The target is small ribosomal subunit protein bS6 from Acidobacteriota.

Target sequence: MALYELGLVLTPDLEDEAREAFIGELKQLLATQGATIVKEDVWGKRTLAYPIRHKREGYYLFWQFEAPGTAVAPLEYKLRLSDEVLRYLTLNLDRELRRARKLSAARAAQQAAKAAEQGTEAVPAPAAGEVGASPTEEA

Starting minibinder: DNFEREIRRVAAEAFSDPDVASVVAEIAIKMYEKARDMGMGLEMFKEFFRRNFETYGKLLRKAKAQ

A model of the two together, with the target as the first chain:
């Protein structure tokens, strides 16, 4: 079980009833795959930053859903075959969190190693003597 | 390039812990690269990102509980 994100851009040419029927088909497909939608964010029709299939608008919908990994391939297959869909994305948020933590930790380690390298690379010529802890006070 | 700096800035504004902000920014940068293919501009994506801060917080808390 993992948390997934689905971003969905539907053609603006669908009547409301047809769009809701298609969304219902997707929800039923997810349910048969053991998925549960935990967040739905409906943006509606929005202007695209660039034309897609000669459309200047798209109907945007975002789902977060919990599902076994086996649910993603059937979902994506349905989306790829559907003329209603201009574009989609799917993302495994649990996997992306783990990847992001590794990247963040690697950057911190690289920065620390680079700083240490600069310090050790500047190892001075052998100090002839120790800088004694000279008394800061005369007595 | 330029979008990465802006996304990191938004994450830093939203999450005061720099480690959390860094992790969330990496997720968001990856997602924006895909969102561009969906016709989203950076400003629209930044709004999407802000709407999902609660989700990222839950994910990070859940991972710590493990």
């Amino acid at each position: 079980m993992a948390l997934y994100e689905l971003g969905l851009v539907l053609t603006p040419d669908l009547e409301d009833e047809a769009r809701e029927a298609f969304i219902g088909e997707l929800k039923q497909l997810l349910a048969t795959q053991g998925a549960t939608i935990v967040k739905e964010d409906v943006w509606g029709k929005r202007t695209l930053a660039y034309p897609i299939r000669h459309k200047r608008e798209g109907y945007y919908l975002f789902w977060q859903f919990e599902a076994p990994g086996t649910a993603v391939a059937p979902l994506e297959y349905k989306l790829r075959l559907s003329d209603e869909v201009l574009r989609y994305l799917t993302l495994n948020l649990d996997r992306e969190l783990r990847r992001a933590r590794k990247l963040s930790a690697a950057r911190a380690a690289q920065q620390a190693a680079k700083a240490a390298e600069q310090g050790t690379e500047a190892v001075p010529a052998p100090a002839a003597g120790e800088v004694g802890a000279s008394p800061t006070e005369e007595a | 390039d330029n979008f990465e700096r802006e996304i990191r800035r938004v994450a830093a504004e939203a999450f005061s812990d720099p480690d959390v902000a860094s992790v969330v920014a990496e997720i968001a940068i990856k997602m924006y690269e895909k969102a561009r293919d969906m016709g989203m501009g950076l400003e629209m994506f930044k709004e999407f990102f802000r709407r999902n801060f609660e989700t990222y917080g839950k994910l990070l808390r859940k991972a710590k509980a493990q």

Every structure and outcome here is computational, settled by prediction and not by experiment.

## Round 1: Lys34 and Asp37

What is the verdict on glutamates in place of the binder's Lys34 and Asp37? Neutral, by prediction, so the starting design remains the parent, the best so far. Glu34 keeps contact with target Leu89 but leaves Leu91. Position 37 bonds to target Tyr50 and Arg87 through its backbone, which glutamate supplies equally well.

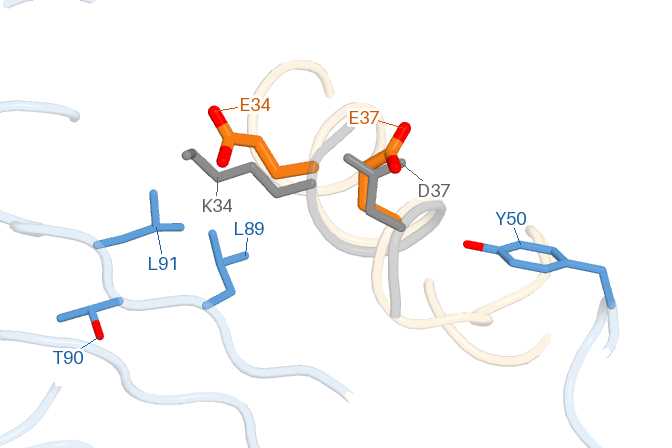
Glutamates in place of Lys34 and Asp37 near target Tyr50, Leu89 and Leu91, with old side chains gray, new ones orange and target residues blue. Dashes in these pictures mark polar contacts in a single prediction; the text follows the consensus of the predictions, so the two can differ.

## Round 2: Met38 and Met44

What is the predicted effect of alanine in place of Met38 and phenylalanine in place of Met44? Strongly negative. Met38 lies against target Gly7, Val9, Arg87, Tyr88 and Leu89; alanine hardly reaches the surface, and neighboring backbone hydrogen bonds disappear. Phe44 loses target Arg46. The vacated patch is a plausible cause, though either replacement could contribute.

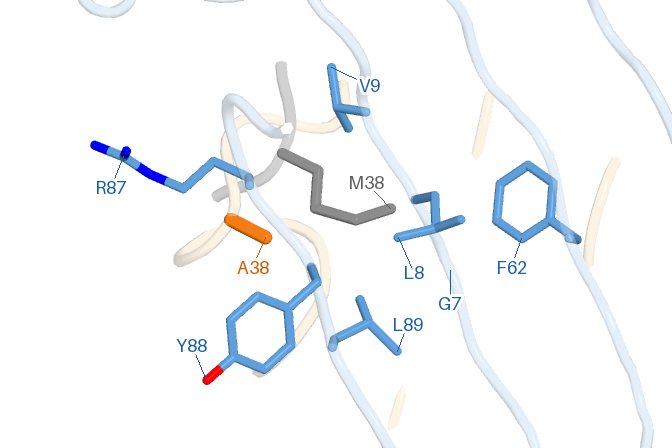
Alanine in place of Met38, near target Gly7, Val9, Arg87 and Leu89.

## Round 3: Met38

Does tyrosine in place of Met38 leave predicted binding better or worse than the parent's? Worse. Tyrosine adds a backbone hydrogen bond with target Tyr50 but loses Gly7 and Tyr88. Its rigid ring probably fits these strands less well than an aliphatic chain.

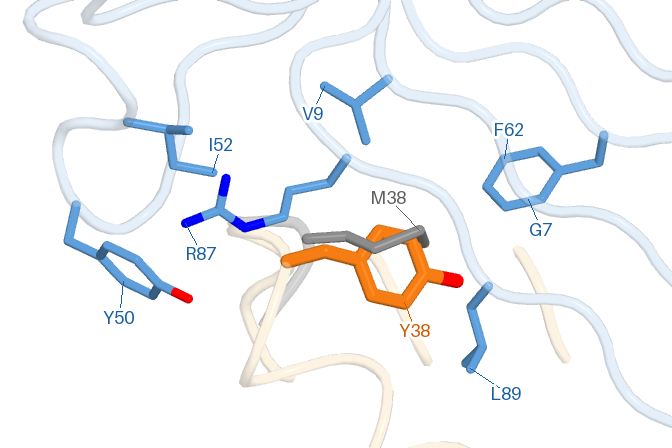
Tyrosine in place of Met38, near target Val9, Tyr50 and Arg87.

## Round 4: Glu26 and Ala63

Would aspartate in place of Glu26, with valine in place of Ala63, help or hurt? Hurt, the prediction says. The shorter Asp26 keeps the salt bridge to target Arg107 but no longer rests on Ala100 and Leu103. That loss may outweigh the packing that Val63 and Leu60 gain against target Arg101.

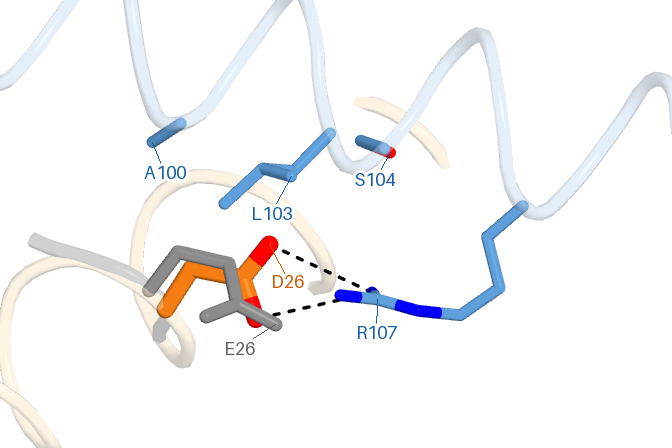
Aspartate in place of Glu26, near target Ala100, Leu103 and Arg107.

## Round 5: Met44

Would aspartate in place of Met44 count as affinity maturation? No, predicted affinity stays flat, and the parent stands. Asp44 still touches target Trp43 and exchanges packing against Arg46 and Tyr60 for a salt bridge to Arg46, apparently an even trade.

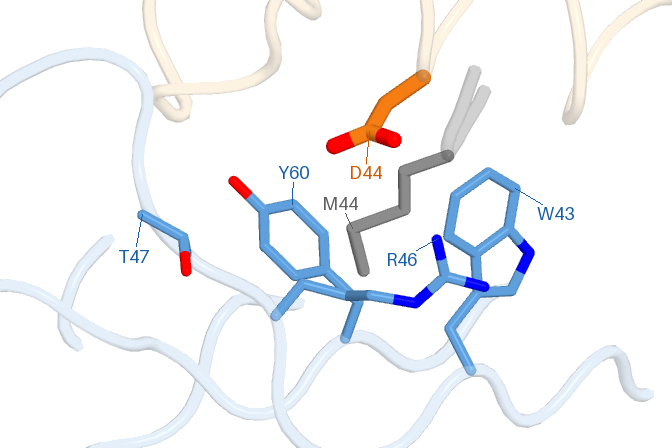
Aspartate in place of Met44, near target Trp43, Arg46 and Tyr60.

## Round 6: Asp19 and Met40

The verdict on proline in place of Asp19 and glutamate in place of Met40? Severely detrimental in the prediction, which cannot place the binder reliably. In the parent, Asp19 only grazes target Ser104, while Met40 nestles against target Tyr60 and Phe62. Burying a charge by those rings could be costly, but proline might also disturb the binder's second helix.

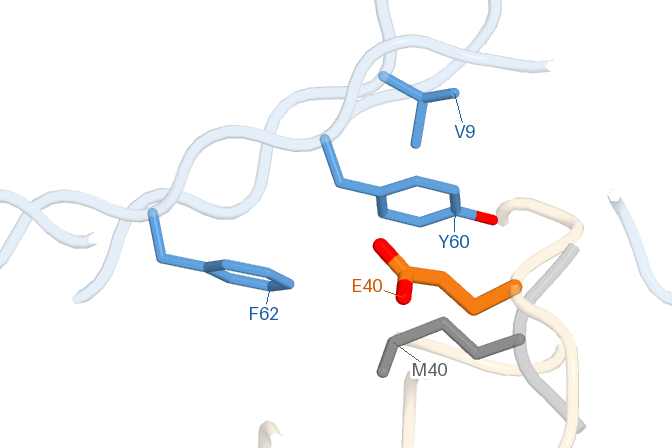
Glutamate in place of Met40, laid onto the parent's pose near target Val9, Tyr60 and Phe62.

## Round 7: Lys34 and Met44

What do serine in place of Lys34 and isoleucine in place of Met44 do to binding? The computed effect is strongly negative. Ser34 loses target Leu91, and Ile44 holds only target Trp43. Losing that leucine contact is tolerated in round 1, so suspicion falls on Ile44, which sheds packing without a compensating salt bridge, though neither replacement is tested alone.

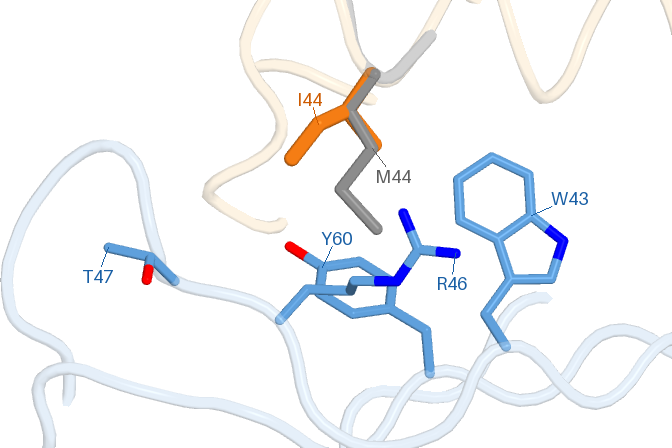
Isoleucine in place of Met44, near target Trp43, Arg46 and Tyr60.

## Round 8: Ile27 and Arg36

Is modelled binding better or worse with glutamate in place of Ile27 and alanine in place of Arg36? Worse. Ala36 preserves the backbone bond to target Tyr50. Glu27 abandons target Leu97 and Ala100 and brings its negative charge beside Glu96. New salt bridges, including its own to target Arg99, seem insufficient compensation.

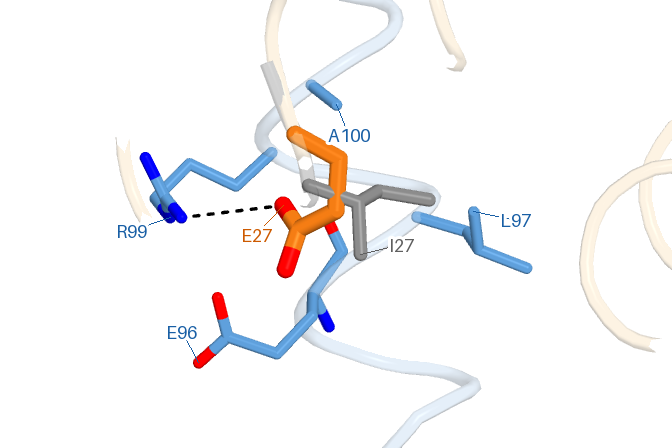
Glutamate in place of Ile27, near target Glu96, Leu97 and Arg99.

## Round 9: Arg8

Would lysine in place of Arg8 help or hurt the interaction? It is predicted to hurt. Both residues put a positive charge near target Arg107, and binder Leu60 even gains contact with target Arg101. The contacts do not explain this result.

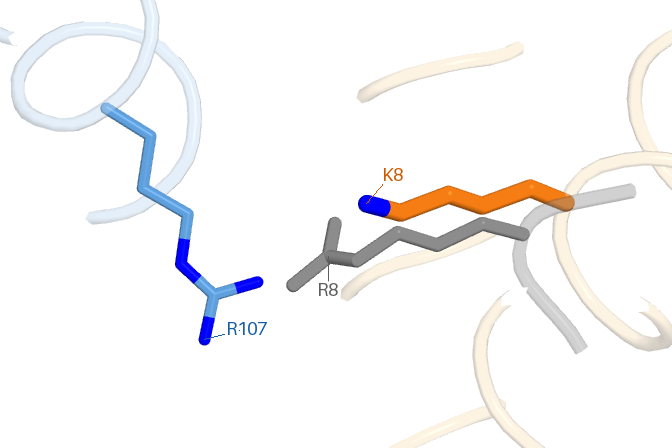
Lysine in place of Arg8, near target Arg107.

## Round 10: Ile27

Would phenylalanine in place of Ile27 mature affinity? Yes, predicted affinity rises, and this becomes the parent. The ring keeps target Glu96 and Leu97 and trades Ala100 for Leu93, while binder Leu59 also picks up target Leu97. A larger hydrophobic side chain probably covers this pair of leucines more fully.

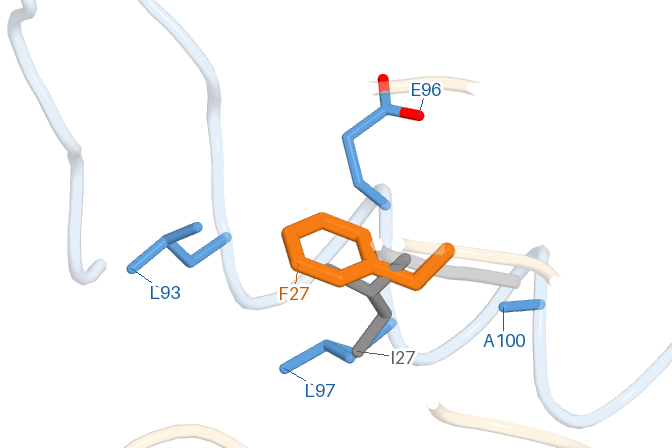
Phenylalanine in place of Ile27, near target Leu93, Glu96 and Leu97.

## Round 11: Met44

What verdict does leucine in place of Met44 receive? Detrimental, as computed. Leucine touches the same target residues, Trp43, Arg46 and Tyr60, while elsewhere binder Glu26 slips off target Leu103. Branching may fit poorly here, but the local contacts offer no clear reason.

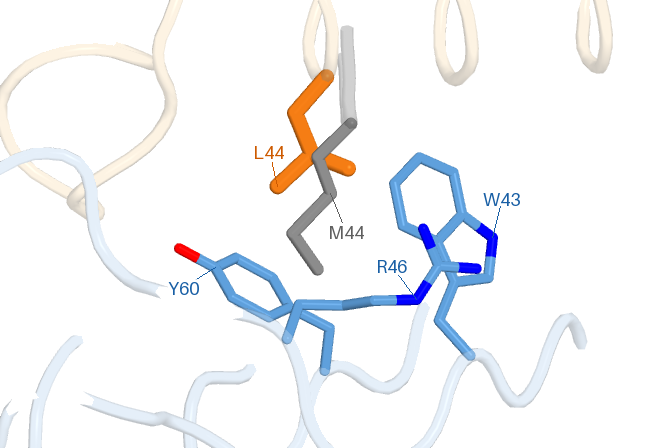
Leucine in place of Met44, near target Trp43, Arg46 and Tyr60.

## Round 12: Leu60

What is the predicted effect of alanine in place of Leu60? Strongly positive, and it is carried forward. Leucine's packing against target Leu97 and Arg101 gives way to a backbone hydrogen bond with Arg101. Salt bridges form from binder Asp19 to target Arg101 and from binder Lys62 to target Asp94. Despite some lost packing, less bulk may let the binder settle better against the target helix.

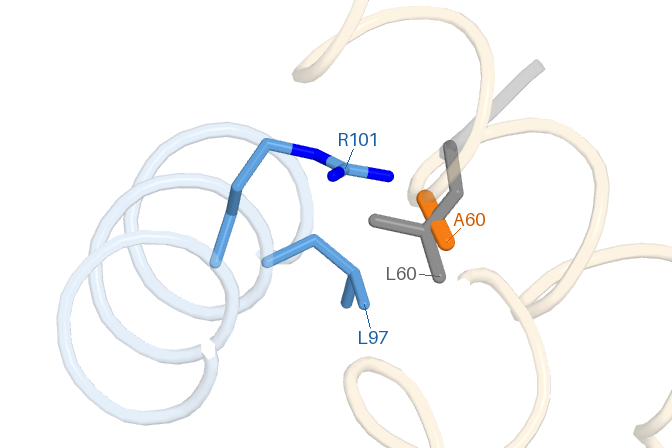
Alanine in place of Leu60, near target Leu97 and Arg101.

## Round 13: Met38

Does valine in place of Met38 leave binding better or worse? Neither; predicted binding looks about equal, and methionine stays. Valine loses target Gly7, Val9 and Leu89, yet sits against Arg87 and Tyr88 and retains the backbone bond to Tyr60. A compact aliphatic group seems sufficient in this parent.

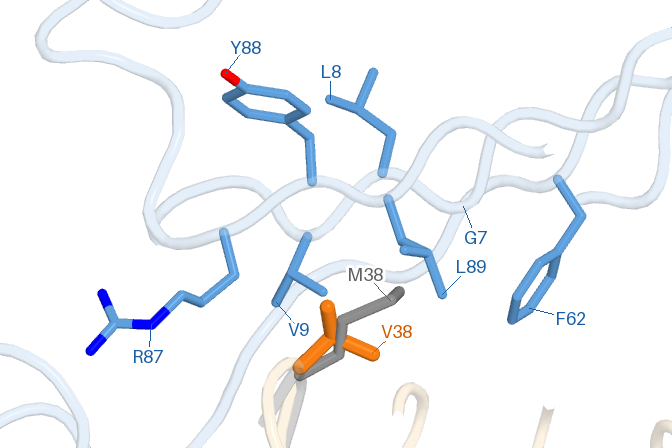
Valine in place of Met38, near target Val9, Arg87 and Tyr88.

## Round 14: Ala63 and Lys64

Would leucine in place of Ala63 and phenylalanine in place of Lys64 help or hurt? Neither, by prediction, so the parent is unchanged. Leu63 adds target Leu97 and a backbone bond with Arg101, which Phe64 only brushes. The two salt bridges and hydrogen bond from round 12 vanish, perhaps cancelling the gain.

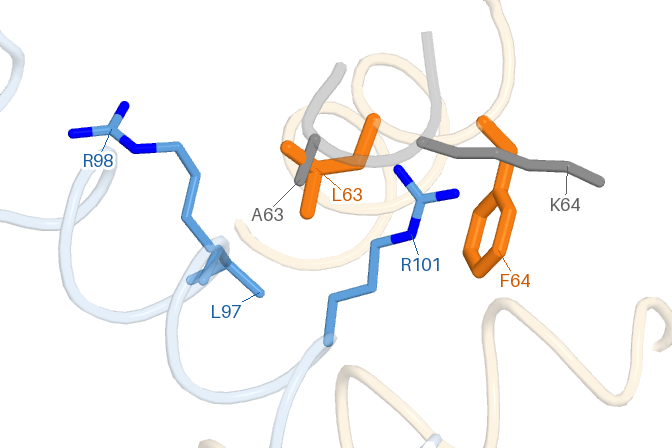
Leucine and phenylalanine in place of Ala63 and Lys64, near target Leu97, Arg98 and Arg101.

## Round 15: Pro18 and Ser22

Do histidine in place of Pro18 and threonine in place of Ser22 mature affinity? No, expected affinity is level, and neither is kept. Position 18 has no lasting target contact either way. Thr22 loses serine's hydrogen bond to target Ser104, suggesting that bond contributes little.

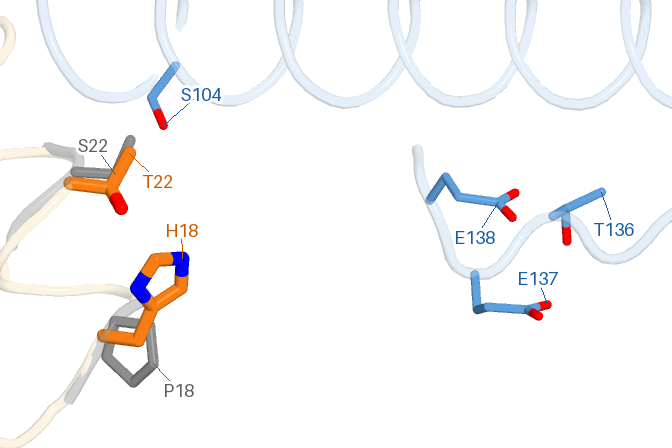
Histidine and threonine in place of Pro18 and Ser22, with target Ser104 and Thr136 to Glu138.

## Round 16: Leu59

And the verdict on glycine in place of Leu59? Neutral in the prediction; leucine stays. Leu59 leans on target Leu93 and Leu97, whereas glycine merely skims Leu97. Lost packing and glycine's poor helix propensity would usually cost something, and the contacts leave this tolerance unexplained.

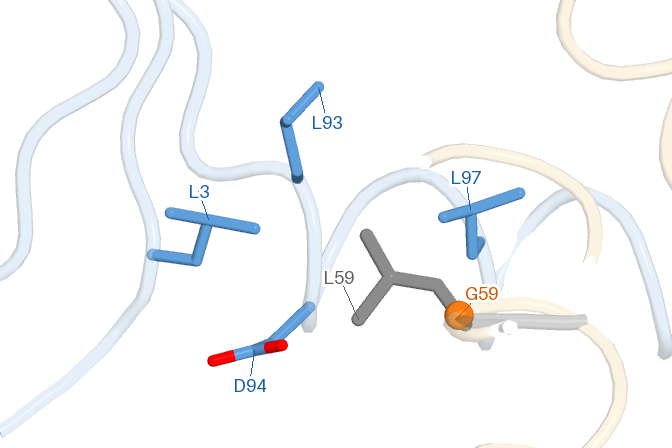
Glycine in place of Leu59, near target Leu93 and Leu97.

## Round 17: Asp19 and Met31

What is the computed effect of glutamate in place of Asp19 and leucine in place of Met31? Neutral, and the parent holds. Glu19 loses the salt bridge to target Arg101, Ala60 loses its bond there, and Leu31 loosens contact with target Leu91. These interactions appear dispensable.

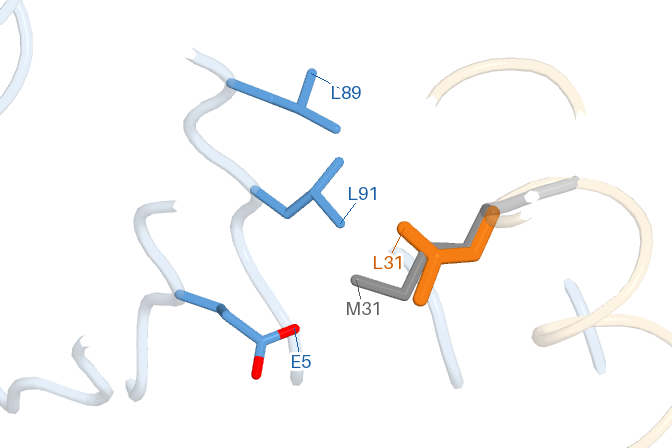
Leucine in place of Met31, near target Glu5, Leu89 and Leu91.

## Round 18: Phe3 and Lys64

With tyrosine in place of Phe3 and leucine in place of Lys64, is predicted binding better or worse? Better, and both enter the parent. Position 3 makes no consistent target contact. Leu64 meets target Arg101 as lysine does, but without a positive charge, which may help, even as binder Asp19 and Ala60 lose their bonds to that arginine. Tyr3 could act indirectly, so neither earns sole credit.

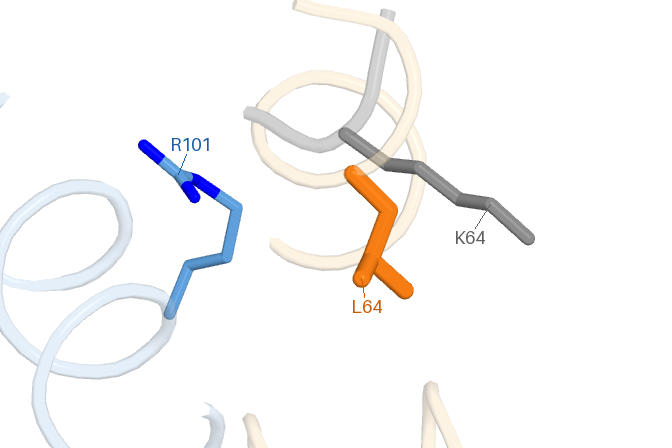
Leucine in place of Lys64, near target Arg101.

## Round 19: Gly39 and Glu47

Would alanine in place of Gly39 and aspartate in place of Glu47 help or hurt? Neither, really, as modelled, so the parent remains. Ala39 keeps the backbone bonds to target Ala49 and Tyr60 and adds contact with Leu48, Tyr50 and Ile52. Binder Met40 leaves target Tyr60, possibly offsetting this, while Asp47 still touches target Trp43.

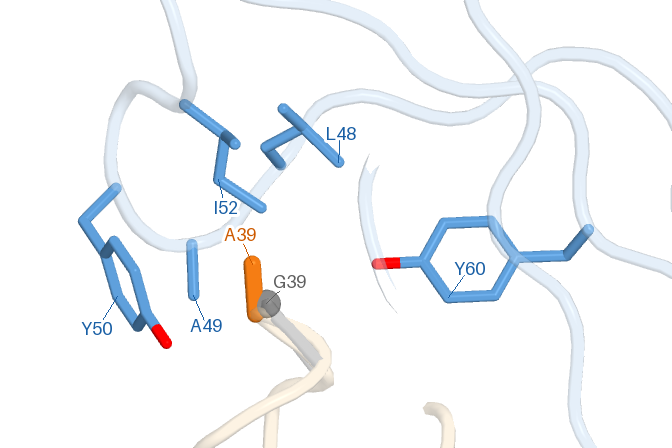
Alanine in place of Gly39, near target Leu48, Ala49, Tyr50 and Ile52.

## What the target wants

The best design comes from round 18. It carries Tyr3, Phe27, Ala60 and Leu64, and is predicted to bind far better than the start.

Final sequence: DNYEREIRRVAAEAFSDPDVASVVAEFAIKMYEKARDMGMGLEMFKEFFRRNFETYGKLARKALAQ

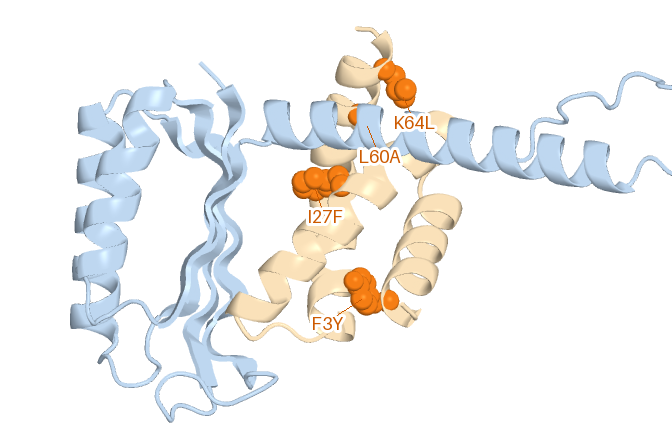
The final complex, with the target pale blue, the binder pale orange and side chains that differ from the start as orange spheres.

Along the target's helical surface, the predictions favor a large hydrophobic ring at binder position 27, against target Leu93 and Leu97, and a small side chain at binder position 60. They also favor leucine at 64 together with tyrosine at 3, and keeping Arg8 and probably Glu26.

Against the target's strands and loop, binder residues 36 to 39 supply backbone hydrogen bonds. Here the predictions favor methionine or valine at 38, probably methionine at 40, and at 44 either flexible methionine or an aspartate that pairs with target Arg46. Binder Phe48, Arg51, Asn52, Thr55 and Tyr56 also meet the strands, but remain untested.

The predictions argue against tyrosine at 38 and leucine at 44. Less certainly, because the replacements come in pairs, they discourage acidic residues at 27 and 40, alanine at 38, and isoleucine or phenylalanine at 44.